# Designing a minibinder for a phytanoyl-CoA dioxygenase family protein

The target is a phytanoyl-CoA dioxygenase family protein from Alphaproteobacteria. Its binding site spans strands, loops and helices, mixing charged side chains with nonpolar patches.

Target sequence: MAYENLRVQAHKGALFETPVVTAKLTGGEALLRDLEEVSRRRMAQDPEGMKRSNVGGWHSDTQMIDWGGAPARALAEKAIAMAKRLSAFSNATHDDFDWWAQMWVNISGPGASNHMHVHPGNLWSAVLYLDMGGTGDDGDDISECGGHFYFEDPRFPIAMMHNTRFRFVGEDGQPQPVQPEIRPRRGDLIMFPAWLRHGVRPYEGQRERISIAMNVDAIPR

Starting binder, 86 residues: GEDKRLLMDRLYDLYLEVSGAADDYLADEISEEEFEEFVRRKLREFEEFKAKFPGIAPNVRRYIDYKLRRLREYVRYVIRMKRLMQ

Predicted complex (target, then binder):
């Protein structure tokens, strides 16, 4: 071959990475129990709740910080602190903003799901998992119950992609999924950009799933 | 209070409804005219609802007014982006 010495040296990088942060609350068991208690009390007081992305199940109003007491306020403080550490601003500091959070509860029984959705106008969304449900006395076998949290690659189904079989090759050499799933456990807090599409697969377990969702924003002073 | 909750829940809904309509418009599911009319109607409905609560706390009022301003800016941006893609 006339160009036998031709070689291509390449560096693969990424731009515009989409941060997804998974965290675990340590020392938080009392907080998780107190959050579950106030959530169930609210459901008893407002059994209709709100209809949003949820199919079946119960979705509280968005003001849990106001009615959830000290545990809800503590969770909001941690979520805002986490959002601050993940955020930077051009020509400004965190103190140039008033930080706000909205918070609500999802309690789901068999057959419940959440439609894929986003939270425009916020910086971050987060979910704390209180109870993953299950089918047995142990309550931990969520792999068979569905209810998995999933994202959608914001580039798919981007209207500009003509080849629906196309996938990027991941770091492990495998096709990157277009709807990656996360399988959280009790006490896991997941934070992600509010523009990232996400949902919850249908849940088929017997025990109620309980999660707390939040949106975080920073409002100019 | 209950006034704050009602306004904040309604604002949450407004953002979801407008965002959904913007997605439909960007995907050619609805026309620009249909998108603009939907947004105009939803914003008018929210302003009428907000007017029922003149005593809302100043910080809540400021938050809501800011979010409404950003939502209007977002709508204009979406229309501009779609037109540039034509």
């Amino acid at each position: 071959m006339a160009y036998e010495n031709l070689r291509v040296q390449a560096h693969k990088g990424a731009l515009f990475e989409t941060p997804v942060v998974t965290a675990k609350l340590t020392g938080g068991e009392a907080l998780l129990r107190d959050l579950e208690e106030v959530s169930r009390r609210r459901m008893a007081q407002d059994p209709e709740g709100m209809k949003r992305s949820n199919v079946g199940g119960w979705h509280s109003d968005t003001q849990m910080i106001d009615w959830g007491g000290a545990p809800a306020r503590a969770l909001a403080e941690k979520a805002i602190a986490m959002a601050k550490r993940l955020s930077a601003f051009s020509n400004a500091t965190h103190d140039d903003f008033d930080w706000w959070a909205q918070m609500w509860v999802n309690i789901s029984g068999p057959g419940a799901s959440n439609h894929m959705h986003v939270h425009p106008g916020n910086l971050w969304s987060a979910v704390l998992y209180l109870d993953m449900g299950g089918t047995g006395d142990d309550g931990d076998d969520i792999s068979e119950c569905g209810g998995h949290f999933y994202f959608e690659d914001p580039r798919f189904p981007i209207a500009m992609m003509h080849n629906t079989r196309f996938r990027f090759v991941g770091e492990d050499g495998q096709p990157q999924p277009v709807q990656p799933e996360i399988r959280p456990r009790r006490g896991d807090l997941i934070m992600f950009p509010a523009w990232l599409r996400h949902g919850v697969r249908p849940y088929e377990g017997q025990r109620e799933r309980i999660s707390i969702a939040m949106n975080v924003d920073a409002i100019p002073r | 209070g209950e006034d704050k909750r009602l306004l904040m829940d309604r604002l949450y809904d407004l953002y979801l409804e407008v965002s959904g309509a913007a997605d439909d418009y960007l995907a050619d599911e609805i026309s620009e005219e249909e998108f603009e009319e939907f947004v105009r109607r939803k914003l008018r409905e929210f302003e009428e609802f907000k007017a029922k609560f003149p005593g809302i706390a100043p910080n809540v009022r400021r938050y809501i007014d800011y979010k409404l301003r950003r939502l209007r800016e977002y709508v204009r941006y979406v229309i501009r982006m779609k037109r540039l893609m034509q």

All structures and binding outcomes here are computational estimates, not measurements. Each candidate applies swaps to the reference, the best binder so far. Residues belong to the binder unless marked as the target's.

## 1. Y12F+D13N+R62K+K67E

Problem: Tyr12 rests against target Arg52, Thr62 and Trp104. Asp13, Arg62 and Lys67 form salt bridges with target Arg52, Asp98 and Asp217, respectively. Do these swaps help, hurt or make no difference?

Solution: They hurt predicted binding badly, and no reliable pose emerges. Neutralizing Asp13 and placing an acid near target Asp217 are plausible causes.

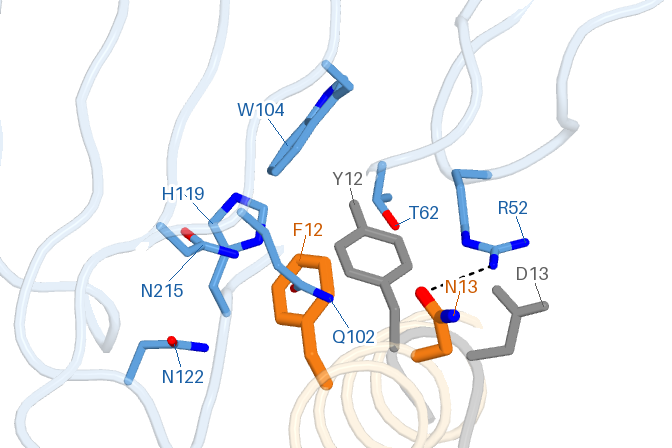
Y12F+D13N near target Arg52 and Trp104, with old side chains gray, new ones orange and target residues blue. Only one of the repeated predictions is pictured each time, with dashes for its possible hydrogen bonds; a bond that most other predictions lack is treated as absent in the text.

## 2. K4R+Y12F

Problem: On helix 1, Lys4 pairs with target Asp66, and Tyr12 touches target Arg52, Thr62 and Trp104. Which way, if any, does binding move?

Solution: Predicted binding holds about level, so the reference stays. Arg4 keeps the salt bridge and Phe12 the packing, suggesting the tyrosine hydroxyl is dispensable.

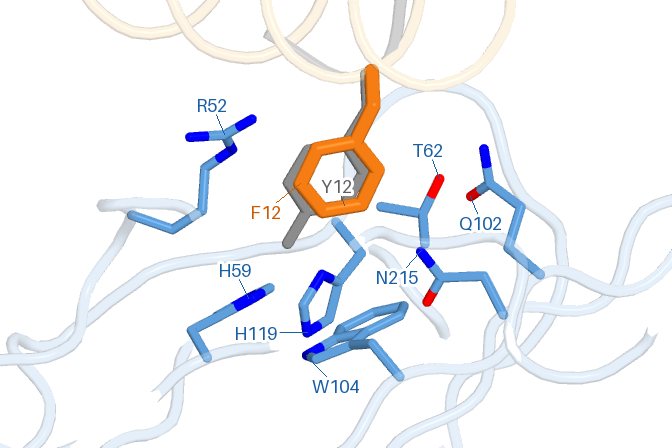
Y12F beside target Arg52, Thr62 and Trp104.

## 3. R5K+L16E+R40E+R62K

Problem: Arg5 lies against target Asp61 and Gln63, Leu16 grazes target Arg52 and Val118, and Arg62 pairs with target Asp98. Arg40 has no lasting partner. Keep or drop?

Solution: Either way; predicted binding hardly shifts, and the reference stays. In a different pose, Lys5 pairs with target Asp66 and Glu16 hydrogen-bonds to target His119 and Asn215, perhaps offsetting the contacts lost at position 62.

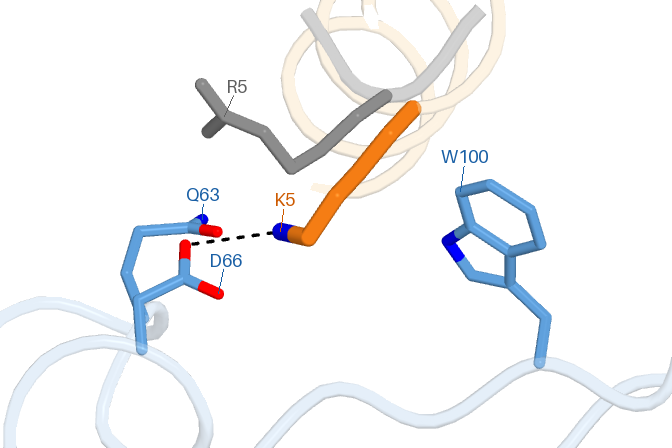
R5K near target Asp66 and Trp100, with the old binder overlaid on the new pose.

## 4. D9E+Y12V

Problem: Asp9 touches target Met50 and Asp61 and hydrogen-bonds to target Thr62. One turn along, Tyr12 meets target Arg52, Thr62 and Trp104. Helpful, harmful or neutral?

Solution: Helpful in the prediction, and this candidate becomes the reference. Glu9 keeps those contacts and adds a salt bridge and a backbone hydrogen bond with target Arg52, the only residue Val12 touches. Glutamate's extra reach probably helps, though the smaller valine may contribute.

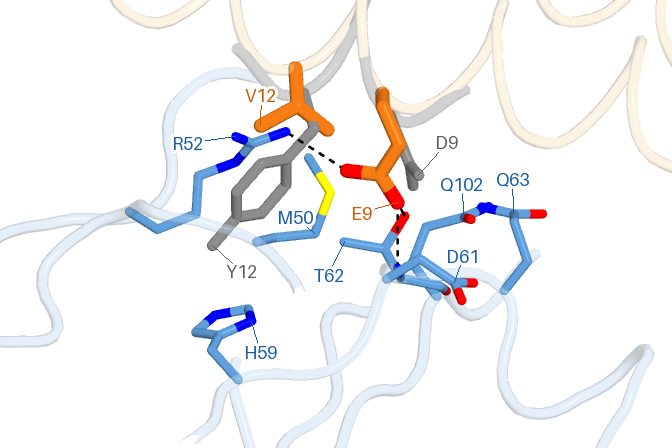
D9E+Y12V among target Met50, Arg52 and Thr62.

## 5. E9F+K67S

Problem: Glu9 bonds with target Arg52 and Thr62, while Lys67 on helix 3 engages target Asp217 and the backbone of target Gly121. Does binding rise, fall or hold?

Solution: Predicted binding falls steeply, leaving no dependable pose. Neither replacement is charged, so both helices probably lose an anchor.

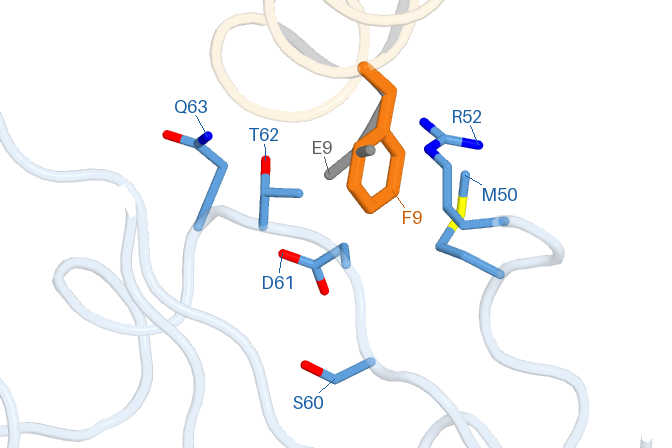
E9F near target Arg52 and Thr62, overlaid on the earlier pose.

## 6. K4M+E9S

Problem: Lys4 and Glu9 form salt bridges with target Asp66 and Arg52, respectively. Would you keep these swaps?

Solution: Drop them; predicted binding suffers. The binder shifts, with Met4 against target Trp100 and Ser9 hydrogen-bonded to target Gln63. These contacts apparently cannot replace the charge pairs.

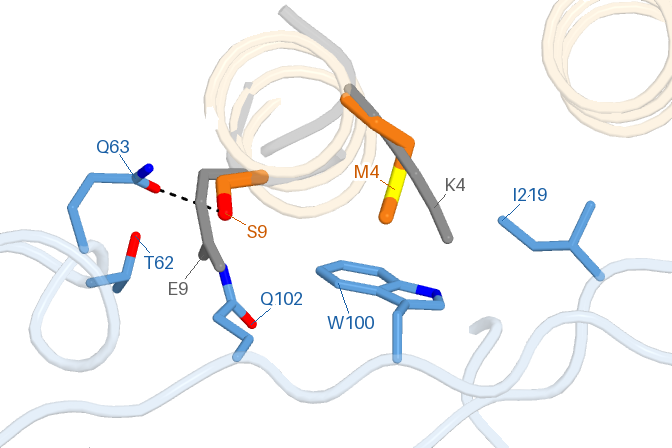
K4M+E9S near target Gln63 and Trp100, with the old binder overlaid on the new pose.

## 7. R5Y+E9R+V12D+S19F

Problem: Arg5 touches target Asp61 and Gln63, Glu9 and Val12 meet target Arg52, and Ser19 rests on target Pro120. How do you rate this candidate?

Solution: It hurts predicted binding greatly. Phe19 still meets target Pro120, but Tyr5 and Asp12 only skim the surface, and Arg9 retains just target Met50. A positive charge likely suits the neighborhood of target Arg52 poorly.

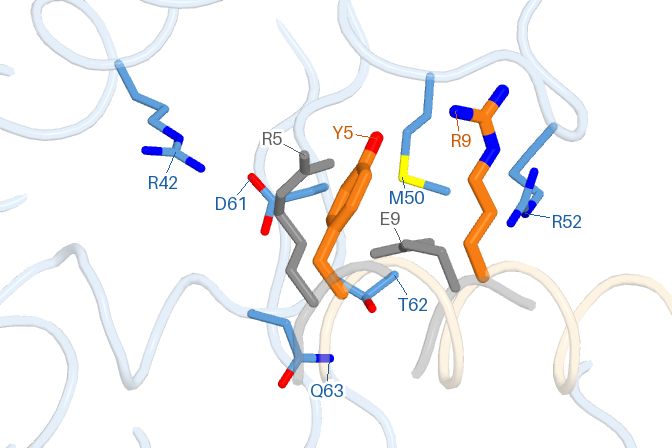
R5Y+E9R among target Arg42, Met50, Arg52 and Asp61.

## 8. Y15V+Y63M+K67T+R70K

Problem: Tyr15 covers target Pro120 and Gly121, Tyr63 covers target Trp100 and Ile219, and Lys67 pairs with target Asp217. Arg70 has no regular partner. Which way does binding go?

Solution: Sharply downward in the prediction, with no trustworthy pose. Removing two aromatic rings and a charge probably costs both packing and attraction.

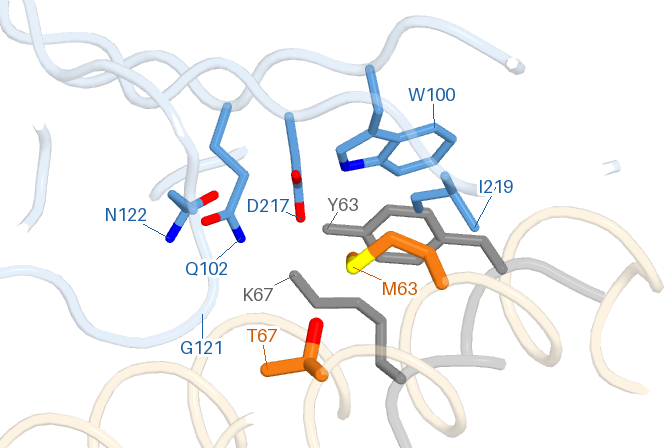
Y63M+K67T near target Trp100, Asp217 and Ile219.

## 9. R5H+K67H

Problem: Arg5 touches target Asp61 and Gln63, close to the like-charged target Arg42. Lys67 bonds with target Gly121 and Asp217. Keep or drop?

Solution: Drop it; modelled binding weakens. His5 and His67 hydrogen-bond to target Asp66 and Asp217, respectively, but mostly neutral histidine may be a poor substitute for lysine's salt bridge.

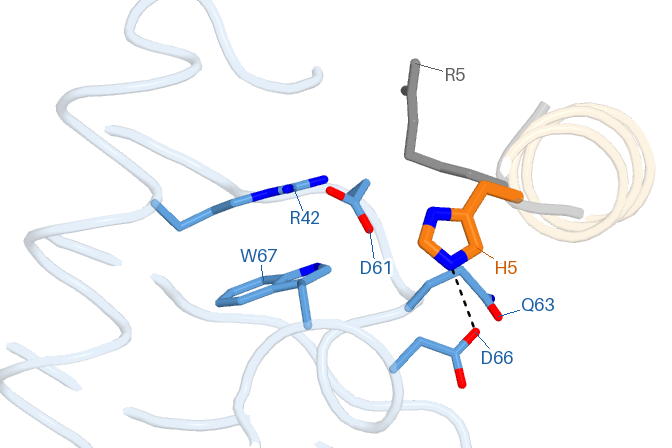
R5H beside target Arg42, Gln63 and Asp66.

## 10. E9M+N59A

Problem: Glu9 bonds with target Arg52 and Thr62, while Asn59 on helix 3 brushes target Trp100. Do the swaps help, hurt or neither?

Solution: They hurt predicted binding. Ala59 still brushes target Trp100, and Met9 preserves the packing but not the polar bonds. Val12 also loses target Arg52. Filling the space at position 9 seems insufficient.

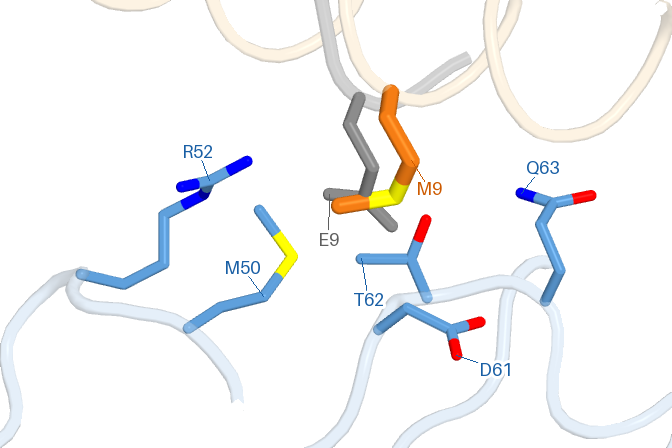
E9M among target Met50, Arg52 and Thr62.

## 11. E9A+Y66M

Problem: Glu9 spans target Met50, Arg52, Asp61 and Thr62, and Tyr66 leans on target Ile219 and Pro220. What direction do you expect?

Solution: Predicted binding goes far downward. Ala9 keeps only a backbone hydrogen bond with target Arg52, while Met66 retains tyrosine's partners. Losing the glutamate is the likelier cause, though the ring may matter too.

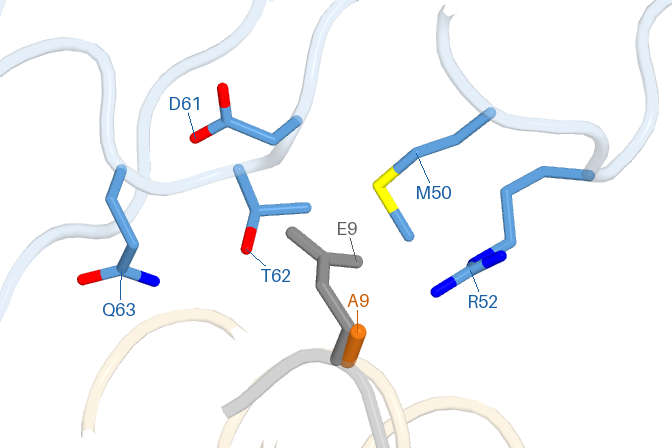
E9A near target Met50, Arg52 and Thr62.

## 12. E9T+L16E+E36R+L71M

Problem: Glu9 bonds with target Arg52 and Thr62, and Leu16 touches target Pro120. Glu36 and Leu71 lack stable target contacts. Is this one to keep?

Solution: No; predicted binding suffers. Thr9 touches only target Met50. Glu16 now pairs with target Arg52, but apparently cannot make up for Glu9's network.

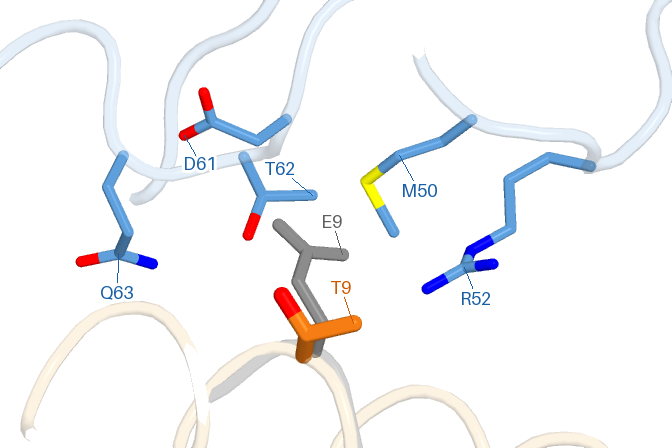
E9T beside target Met50 and Arg52.

## 13. M8L+E9H+L16G+S19W

Problem: Met8 sits against target Gln63 and Trp100, Glu9 pairs with target Arg52, and Leu16 and Ser19 touch target Pro120. Helpful, harmful or neutral?

Solution: Very harmful to predicted binding, and the pose is uncertain. The lost charge, a helix-loosening glycine and a bulky tryptophan could each contribute.

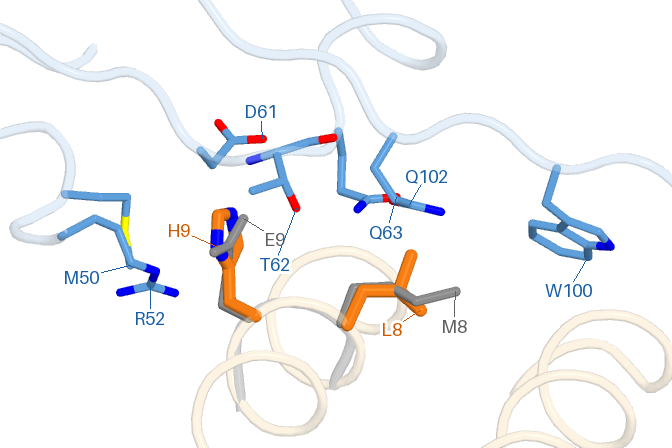
M8L+E9H near target Arg52 and Trp100, overlaid on the earlier pose.

## 14. D24R+E36A+F49L+N59D

Problem: Asn59 grazes target Trp100. Asp24 on helix 1 and Glu36 and Phe49 on helix 2 have no lasting target partners. Does binding rise, fall or hold?

Solution: Predicted binding rises, and all four swaps enter the reference. Asp59 settles against target Trp100, while the others still lack partners. The contacts do not clearly explain the gain, and no single swap can claim it.

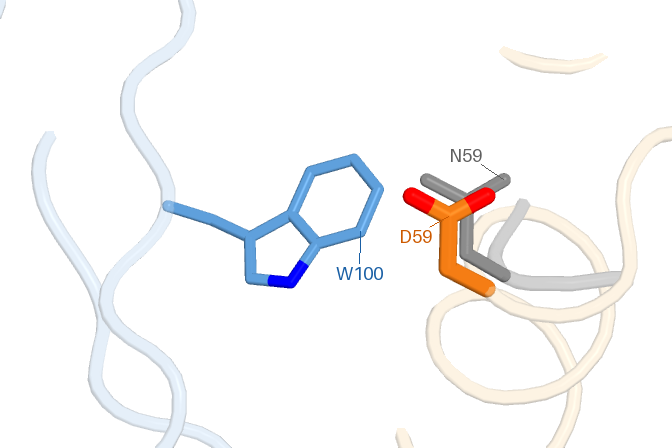
N59D beside target Trp100.

## 15. S19D+K52Q

Problem: Ser19 rests on target Pro120, while Lys52 on helix 2 has no consistent target contact. Keep or drop?

Solution: Either way; predicted binding is about the same, so the reference stays. Asp19 also touches target Pro120, suggesting this spot tolerates a small acid.

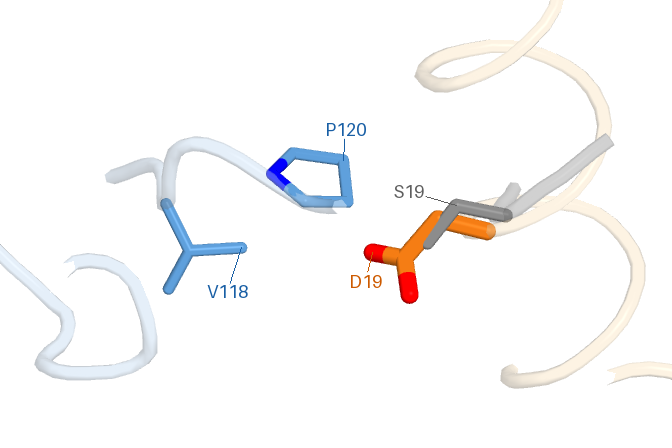
S19D near target Val118 and Pro120.

## 16. L16E+R62S+Y63R+M81F

Problem: Leu16 touches target Pro120, Arg62 bonds with target Asp98 and Pro220, and Tyr63 covers target Trp100 and Ile219. Met81 has no regular partner. How do you rate these swaps?

Solution: They hurt predicted binding severely, although Arg70 gains bonds to target Gly121 and Asp217. Ser62 disengages, Glu16 makes only glancing contact, and Asp59 loses target Trp100. Arg63 keeps tyrosine's partners, but its charge may suit that nonpolar patch poorly.

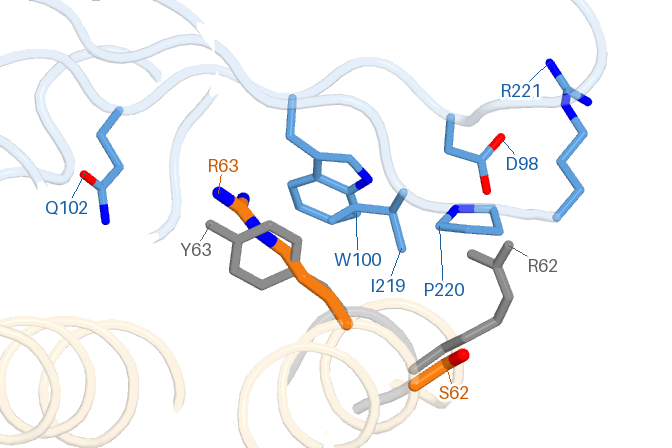
R62S+Y63R among target Asp98, Trp100 and Ile219.

## What this target wants

The best design is candidate 14, carrying D9E+Y12V+D24R+E36A+F49L+N59D. It has a confidently modelled interface and is predicted to bind far better than the start.

Final sequence: GEDKRLLMERLVDLYLEVSGAADRYLADEISEEEFAEFVRRKLREFEELKAKFPGIAPDVRRYIDYKLRRLREYVRYVIRMKRLMQ

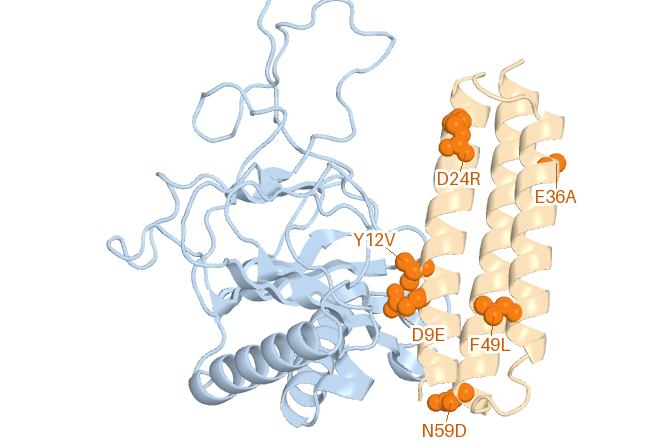
The final complex, with the target pale blue, the binder pale orange and side chains that differ from the start as orange spheres.

On helix 1, the predictions favor glutamate at position 9, reaching target Arg52 and Thr62, alongside a small Val12 and an acidic Asp13. Every candidate replacing Glu9 fares worse, though each carries other swaps. Position 4 suits a positive charge facing target Asp66. Met8 supplies packing against target Trp100, as Tyr15 and Leu16 do against target Pro120.

On helix 3, the predictions favor Lys67 opposite target Asp217, with Tyr63 and Tyr66 over the patch formed by target Trp100, Ile219 and Pro220. The favored pose also pairs Arg62 with target Asp98 and sets Asp59 against target Trp100.

The predictions argue against removing or reversing the charges at positions 9 and 67 and, more tentatively, against giving up the rings at 15, 63 and 66.